Scientist: The target is a winged helix-turn-helix transcriptional regulator from an unclassified Campylobacter: MQINMNNVTCPLQIAANMINGKWKSIIIFQLSLGNSSLSKLQKDIIGISQKMLLEHLNQLRENGLVDKITYDGYPLKVEYFLTNRGKQMLKAIIIFQEIGIEVLKEKKLFNALNEKSLSYIRKSK

The starting nanobody, numbered sequentially, is: QVQLVESGGALVQPGGSLRLSCAASGFTISTAVLRWYRQAPGKEREWVAGMQAPVGYTSYEDSVKGRFTISRDDARNTVYLQMNSLKPEDTAVYYCNVFKYDDYWGQGTQVTVSS

Backbone model:
Amino acid sequence: MQINMNNVTCPLQIAANMINGKWKSIIIFQLSLGNSSLSKLQKDIIGISQKMLLEHLNQLRENGLVDKITYDGYPLKVEYFLTNRGKQMLKAIIIFQEIGIEVLKEKKLFNALNEKSLSYIRKSK
Amino acid sequence: QVQLVESGGALVQPGGSLRLSCAASGFTISTAVLRWYRQAPGKEREWVAGMQAPVGYTSYEDSVKGRFTISRDDARNTVYLQMNSLKPEDTAVYYCNVFKYDDYWGQGTQVTVSS
Repeated sequence: MQINMNNVTCPLQIAANMINGKWKSIIIFQLSLGNSSLSKLQKDIIGISQKMLLEHLNQLRENGLVDKITYDGYPLKVEYFLTNRGKQMLKAIIIFQEIGIEVLKEKKLFNALNEKSLSYIRKSK
Repeated sequence: QVQLVESGGALVQPGGSLRLSCAASGFTISTAVLRWYRQAPGKEREWVAGMQAPVGYTSYEDSVKGRFTISRDDARNTVYLQMNSLKPEDTAVYYCNVFKYDDYWGQGTQVTVSS
């Protein structure tokens, strides 16, 4: 996202747009557990296509939230990880998750969902 | 002042088991992201296992999946790594990491797997 100084955009809108949609916050949360390859991220995030995952990873990289390391050798290994800015964004996402958990508890829905996949719509196995 | 103290590292034969502990003080682990990393001599530090403590979700690096288990005891404010079926390639210094607002690291504990 590019800031146009002739049409100054609200800092809140800039940050919110970095994680807009269904997938970006989920990807950041998966990477909070540890660095991951593309194939592992796709396996762990149920319902995301490889094309969609790559597009979102590129957007997250363009905004400085995620980066990748390419290891030389055979087989070629690429890992994605959270940058320092990505870790700052994760702090906000953790607060969002805490709020979501409280809402689910108030509606007595917390235990009705698979607790291991509440935020990710993850199916066991 | 947050402190993480790892313990339980040892010399063990291939196929053996170890349980690493990471005792936290100055911080409540039940609301954080909990991680284990390792660093073999001459290599980059690599992620091993992680847990989102509030919801209990875990994830593992592929080479340790099925052999290693991250867990916690909230009453003791301690993170664990149960390591089974150990291999020489698991030889490394193992580091505990806790994240909520900042990264906090332990000093590491040495695990050596050799016959």

Colleague: Every structure and binding effect here is computed rather than measured.

Scientist: The binder's D102, in CDR3, only grazes target K91. Is D102I worth pursuing for binding?

Colleague: No, it's predicted to bind worse, with no reliable pose. Losing a negative charge near that lysine may matter.

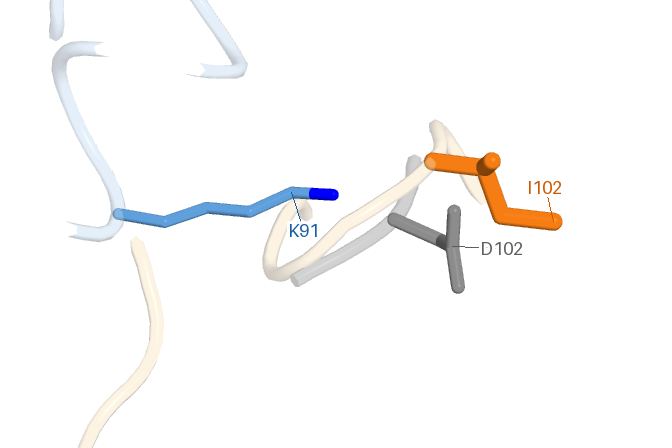
D102I beside target K91, with the old side chain gray, the new one orange and target residues blue. In every panel, a dashed line is a polar contact in that particular model; the description keeps to bonds found in a majority of the models.

Scientist: K100, in CDR3, forms a salt bridge with target E98. Before I order K100A, does it hurt binding?

Colleague: Yes, predicted binding suffers, and the pose is uncertain. Alanine can't pair with the glutamate, which probably explains it.

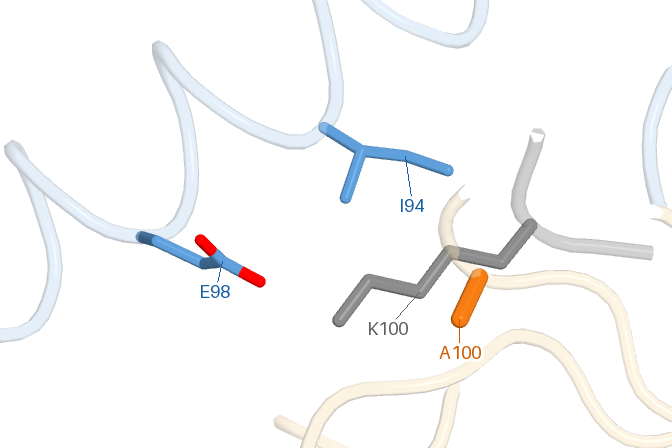
K100A with target I94 and E98.

Scientist: G50, in CDR2, brushes target L33. Is complex formation favored or disfavored by G50D?

Colleague: Disfavored in the prediction, with no convincing complex. A charge may sit badly against leucine.

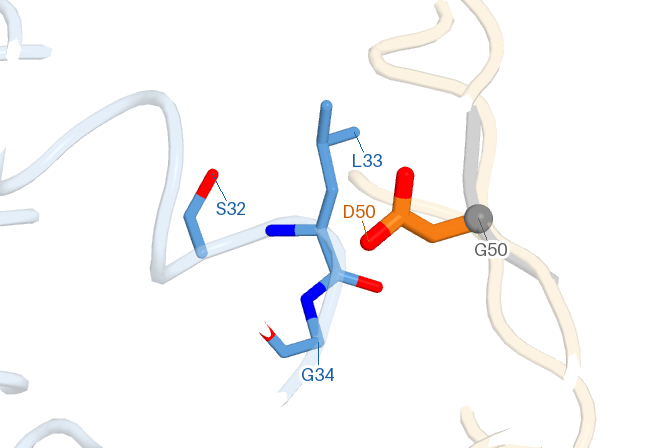
G50D overlaid on the earlier pose, with target S32, L33 and G34.

Scientist: Would G50A, at that same light contact, give the target a stronger partner than the baseline?

Colleague: No, a weaker one is expected, again without a dependable pose. Even a methyl group costs something, so charge isn't the whole story.

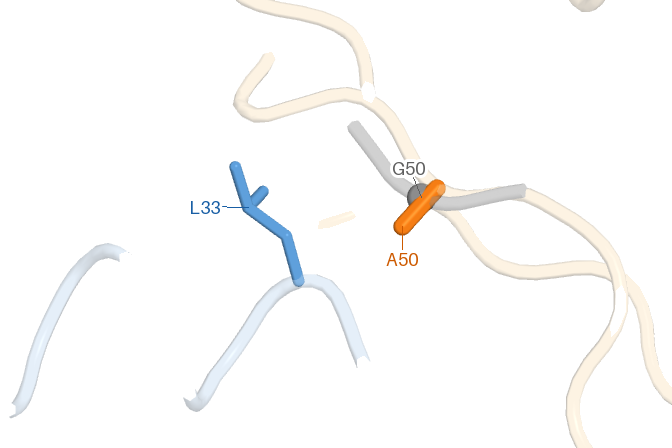
G50A beside target L33.

Scientist: Would G50L, putting leucine beside target L33, hurt how the binder sticks?

Colleague: Yes, it's predicted to hurt, and its placement is unclear. The site may lack room for a side chain, or need glycine's backbone freedom.

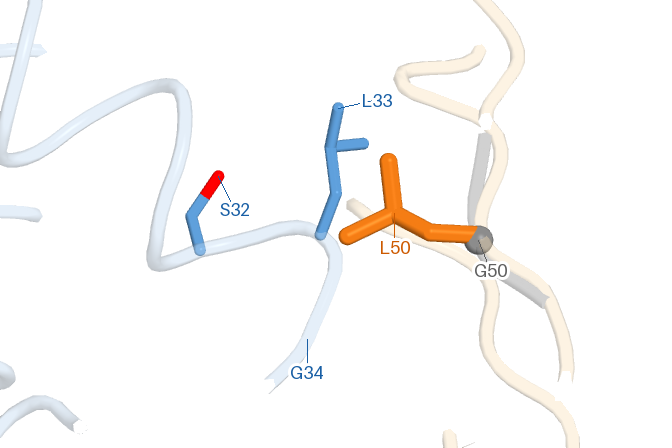
G50L overlaid on the earlier pose, with target S32, L33 and G34.

Scientist: F99, in CDR3, rests against L90 and I94 on a target helix. Should F99M be avoided?

Colleague: Not necessarily; it's predicted to be about neutral, though the pose is doubtful. Methionine may be large and hydrophobic enough to substitute. The starting design remains the baseline.

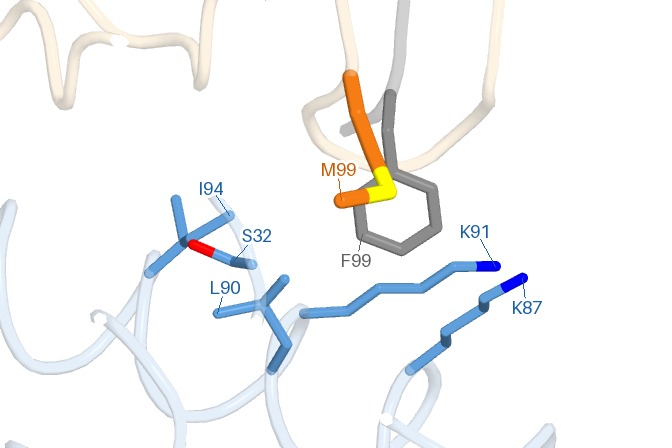
F99M with target K87, L90, K91 and I94.

Scientist: Y57, in CDR2, hydrogen-bonds to target Q30 and lies against Q30, L33 and R122. Is Y57H worth pursuing?

Colleague: Yes, it's predicted to bind better and becomes the baseline. H57 only skims target L33, and binder Q52 leaves that leucine, while binder P54 meets target I101. The smaller ring may let the loop resettle, but the contacts don't clearly explain the gain.

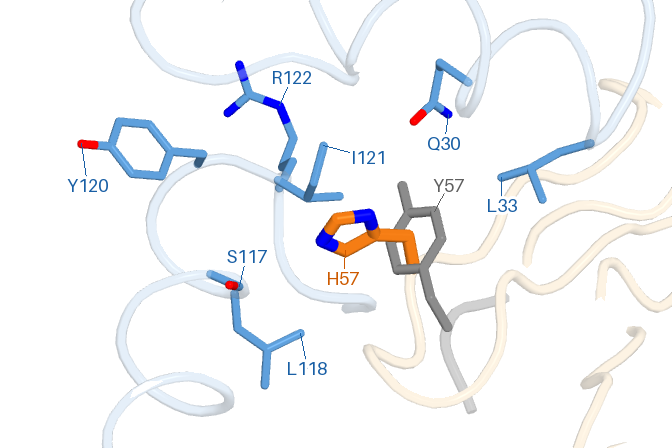
Y57H with target Q30, L33, L118, I121 and R122.

Scientist: F99 now sits against target L90, K91 and I94. Before F99G goes on the order sheet, does it hurt binding?

Colleague: Yes, predicted binding falls sharply, and no trustworthy pose emerges. Glycine presumably leaves that hydrophobic patch uncovered.

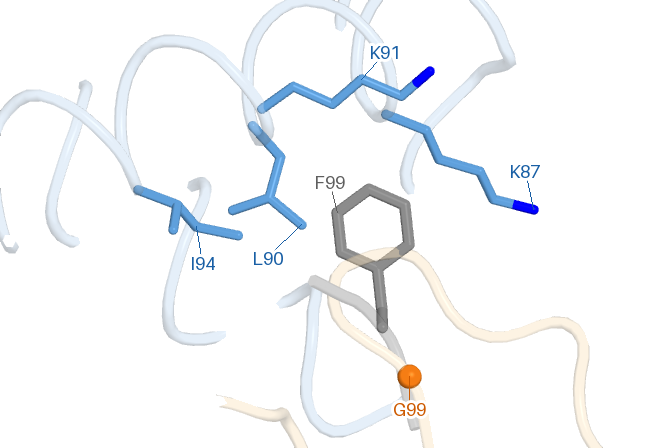
F99G with target K87, L90, K91 and I94.

Scientist: R35, in CDR1, hydrogen-bonds to the backbone of target S32. Does R35W favor or disfavor the complex?

Colleague: It strongly disfavors it in the model, leaving the pose unresolved. A rigid, bulky ring probably can't reach that backbone as arginine does.

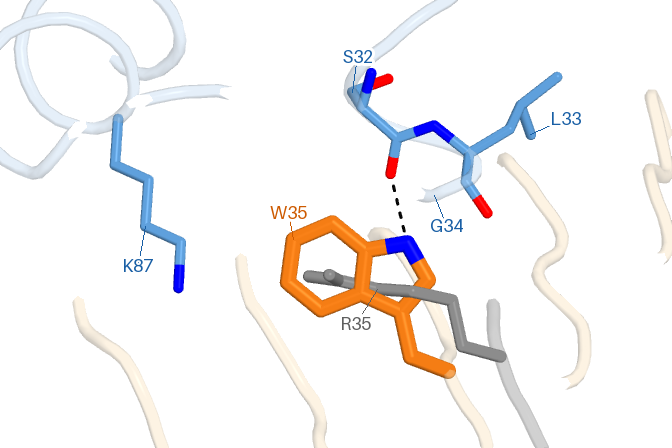
R35W with target S32, L33, G34 and K87.

Scientist: Back at the phenylalanine on target L90, K91 and I94, does F99D make a stronger partner?

Colleague: No, a far weaker one is predicted, with no credible pose. Despite the nearby lysine, this patch seems to need nonpolar bulk, which methionine supplies and glycine and aspartate lack.

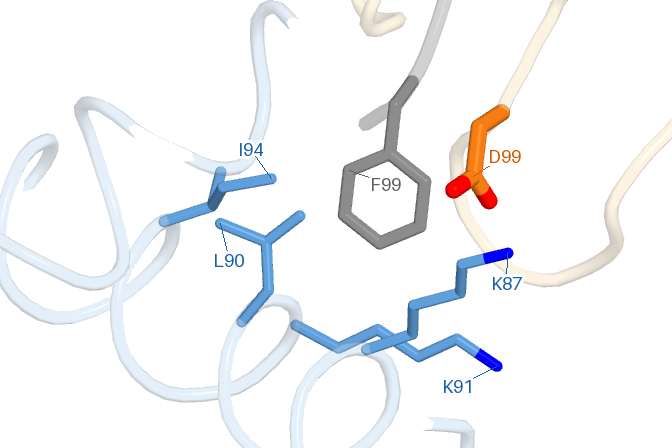
F99D with target K87, L90, K91 and I94.

Scientist: Q52, in CDR2, leans on target F29. Would Q52N hurt how the binder sticks?

Colleague: No, it should help greatly, by prediction, and joins Y57H in the baseline. N52 keeps target F29 and adds a hydrogen bond to Q97. Binder V55 replaces P54 against target I101, and binder V33 leaves target S32 and L33. The shorter amide probably seats the loop better.

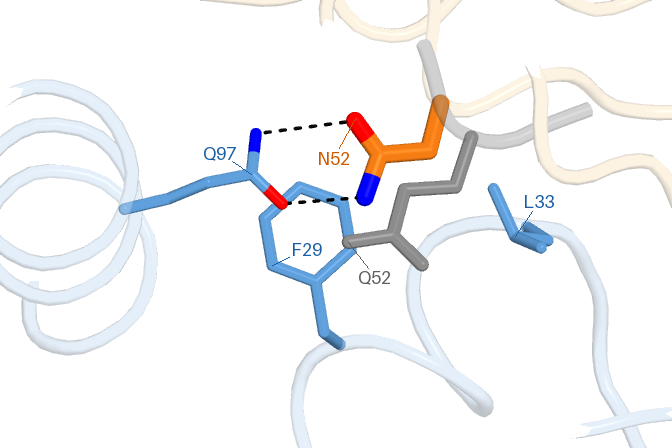
Q52N with target F29, L33 and Q97.

Scientist: R35 still bonds to the target's S32 backbone. Should R35I be avoided?

Colleague: Yes, computed binding drops steeply, and the binder can't be placed with confidence. Isoleucine's side chain has no hydrogen-bond donor, a likely cause.

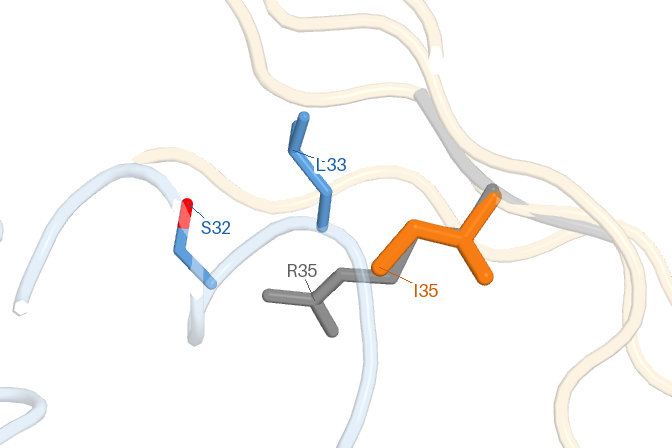
R35I overlaid on the earlier pose, with target S32 and L33.

Scientist: Y101, in CDR3, hydrogen-bonds through its backbone to target K91. Is Y101F worth pursuing?

Colleague: Not for binding, which is predicted to stay about level. F101 keeps the bond and also rests on that lysine, so the tyrosine hydroxyl seems dispensable. The baseline keeps Y101.

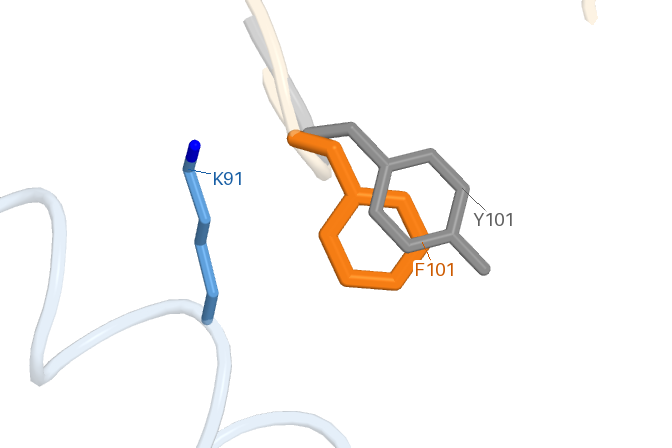
Y101F beside target K91.

Scientist: M51, in CDR2, hardly contacts target L33. Before I order M51A, does it hurt binding?

Colleague: Yes, predicted binding suffers badly. A51 makes the same faint contact, but its surroundings shift. Binder V33 trades target F29 for S32, and binder P54 meets target Q97. Binder V55 and K100 lose their packing on target I101 and I94, respectively. Methionine may support the loop from within.

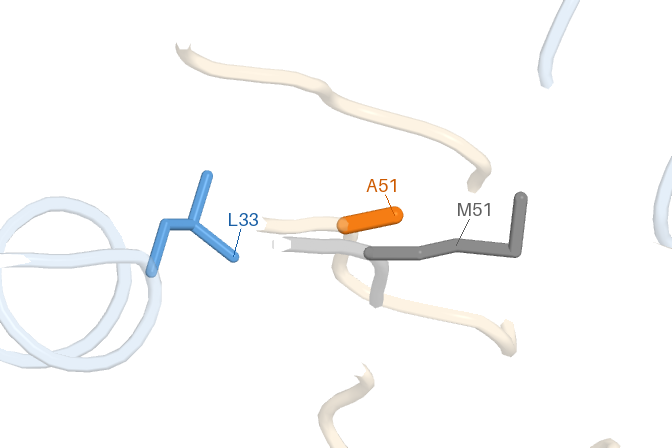
M51A beside target L33.

Scientist: N52 touches target F29 and bonds to Q97. Is complex formation favored or disfavored by N52R?

Colleague: Heavily disfavored, the prediction says. R52 keeps both interactions, binder T31 touches and hydrogen-bonds to target E98, and binder V33 meets target S32. Yet binder V55 and K100 again come off target I101 and I94. The long arginine may displace packing that matters more than the added bond.

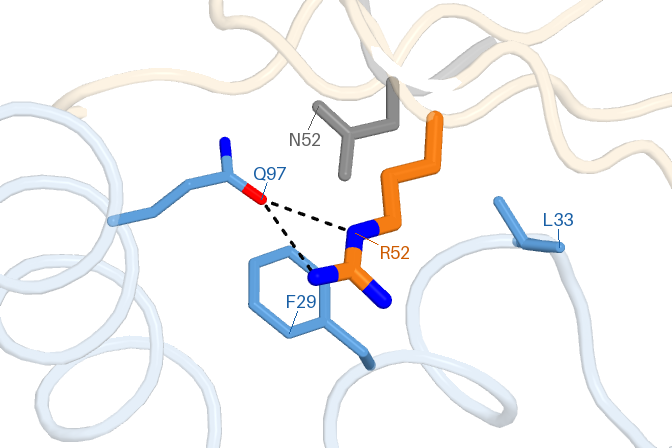
N52R with target F29, L33 and Q97.

Scientist: K100 lies along target I94 and pairs with E98. Does K100R give the target a stronger partner?

Colleague: No, a roughly equivalent one is expected, so lysine stays. R100 keeps the salt bridge but loses target I94. Together with the alanine result, that suggests the charge matters most here.

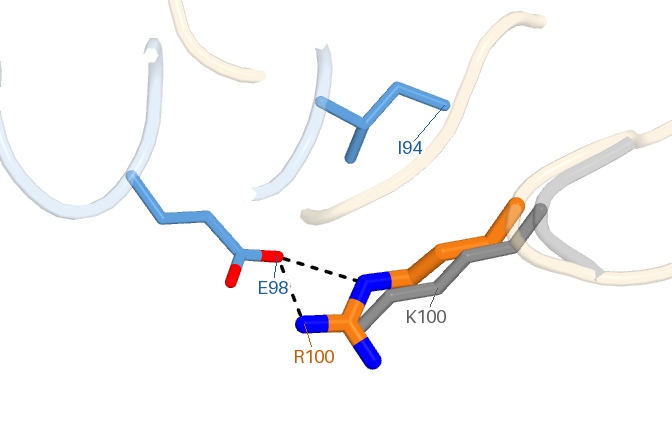
K100R with target I94 and E98.

Scientist: G50 still just grazes target L33. Would G50K hurt how the binder sticks?

Colleague: Yes, it's predicted to hurt severely, with no settled pose. Acidic, basic, small and hydrophobic replacements all lose, consistent with a need for glycine itself.

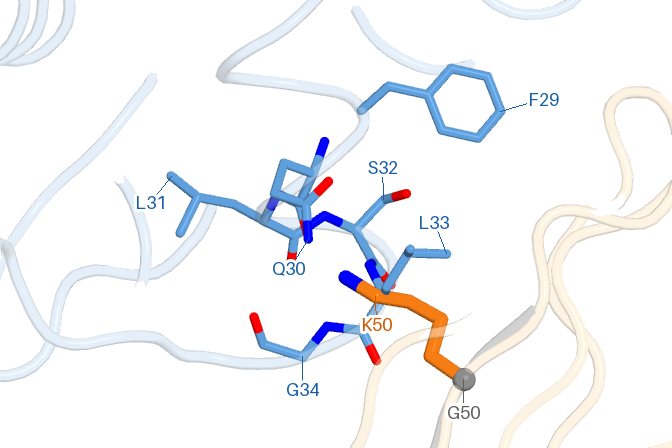
G50K overlaid on the earlier pose, with target F29, S32, L33 and G34.

Scientist: And at the arginine bonded to the target's S32 backbone, should R35P be avoided?

Colleague: Yes, modelled binding plunges, and the pose is unreliable. Like tryptophan and isoleucine, proline probably can't reproduce that bond, and it may also distort the binder's strand.

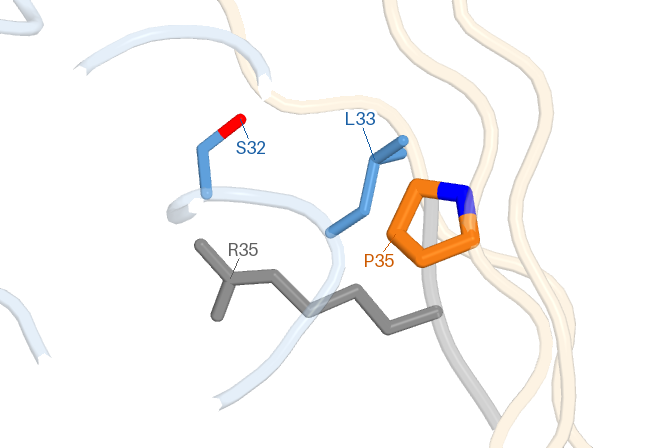
R35P overlaid on the earlier pose, with target S32 and L33.

Scientist: Y101 reaches target K91 through its backbone. Is Y101T worth pursuing?

Colleague: Yes, it's predicted to bind better and enters the baseline. T101 keeps the same backbone bond, so the contacts don't explain the gain. A small, branched side chain may suit the loop's shape.

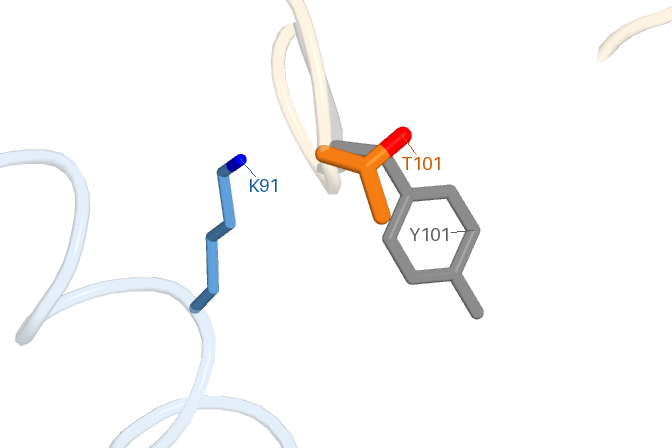
Y101T beside target K91.

Scientist: Which candidate is best overall?

Colleague: Q52N/Y57H/Y101T, predicted to bind far better than the start, with a confidently modelled interface: QVQLVESGGALVQPGGSLRLSCAASGFTISTAVLRWYRQAPGKEREWVAGMNAPVGHTSYEDSVKGRFTISRDDARNTVYLQMNSLKPEDTAVYYCNVFKTDDYWGQGTQVTVSS

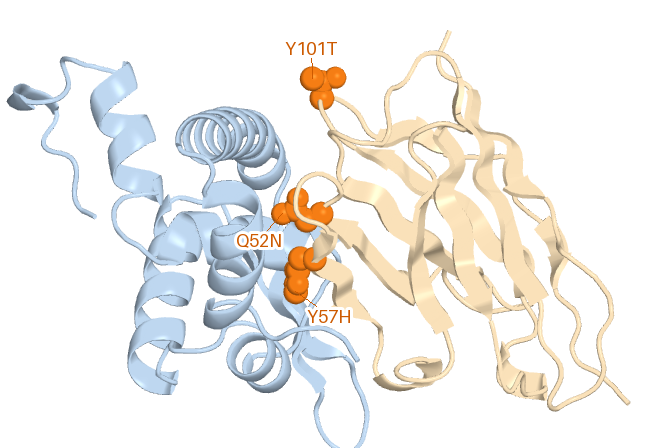
The final complex, with the target pale blue, the binder pale orange and the changed side chains as orange spheres.

Scientist: What does this target want from a binder?

Colleague: Around the target's F29 to G34 stretch, the predictions favor arginine at binder position 35 for the S32 backbone, glycine at 50 and methionine at 51. They favor a short amide at 52, meeting target F29 and Q97. Histidine is preferred to tyrosine at 57, and in the final model it bonds to target Q30 and contacts L33, L118 and I121.

Along the target's L90 to I101 helix, they favor a large hydrophobic residue at binder 99, a positive charge at 100 for target E98, and threonine at 101, whose backbone bonds to target K91. Aspartate is preferred to isoleucine at 102.

Binder V33 on target F29, V55 on target I101, and framework W47, S59 and Y60 around target L33 and K40 also contribute contacts, though no candidate changes them.

The predictions argue against replacing the binder's R35 or G50, trimming M51 or K100 to alanine, putting arginine at 52, or placing glycine or aspartate at 99.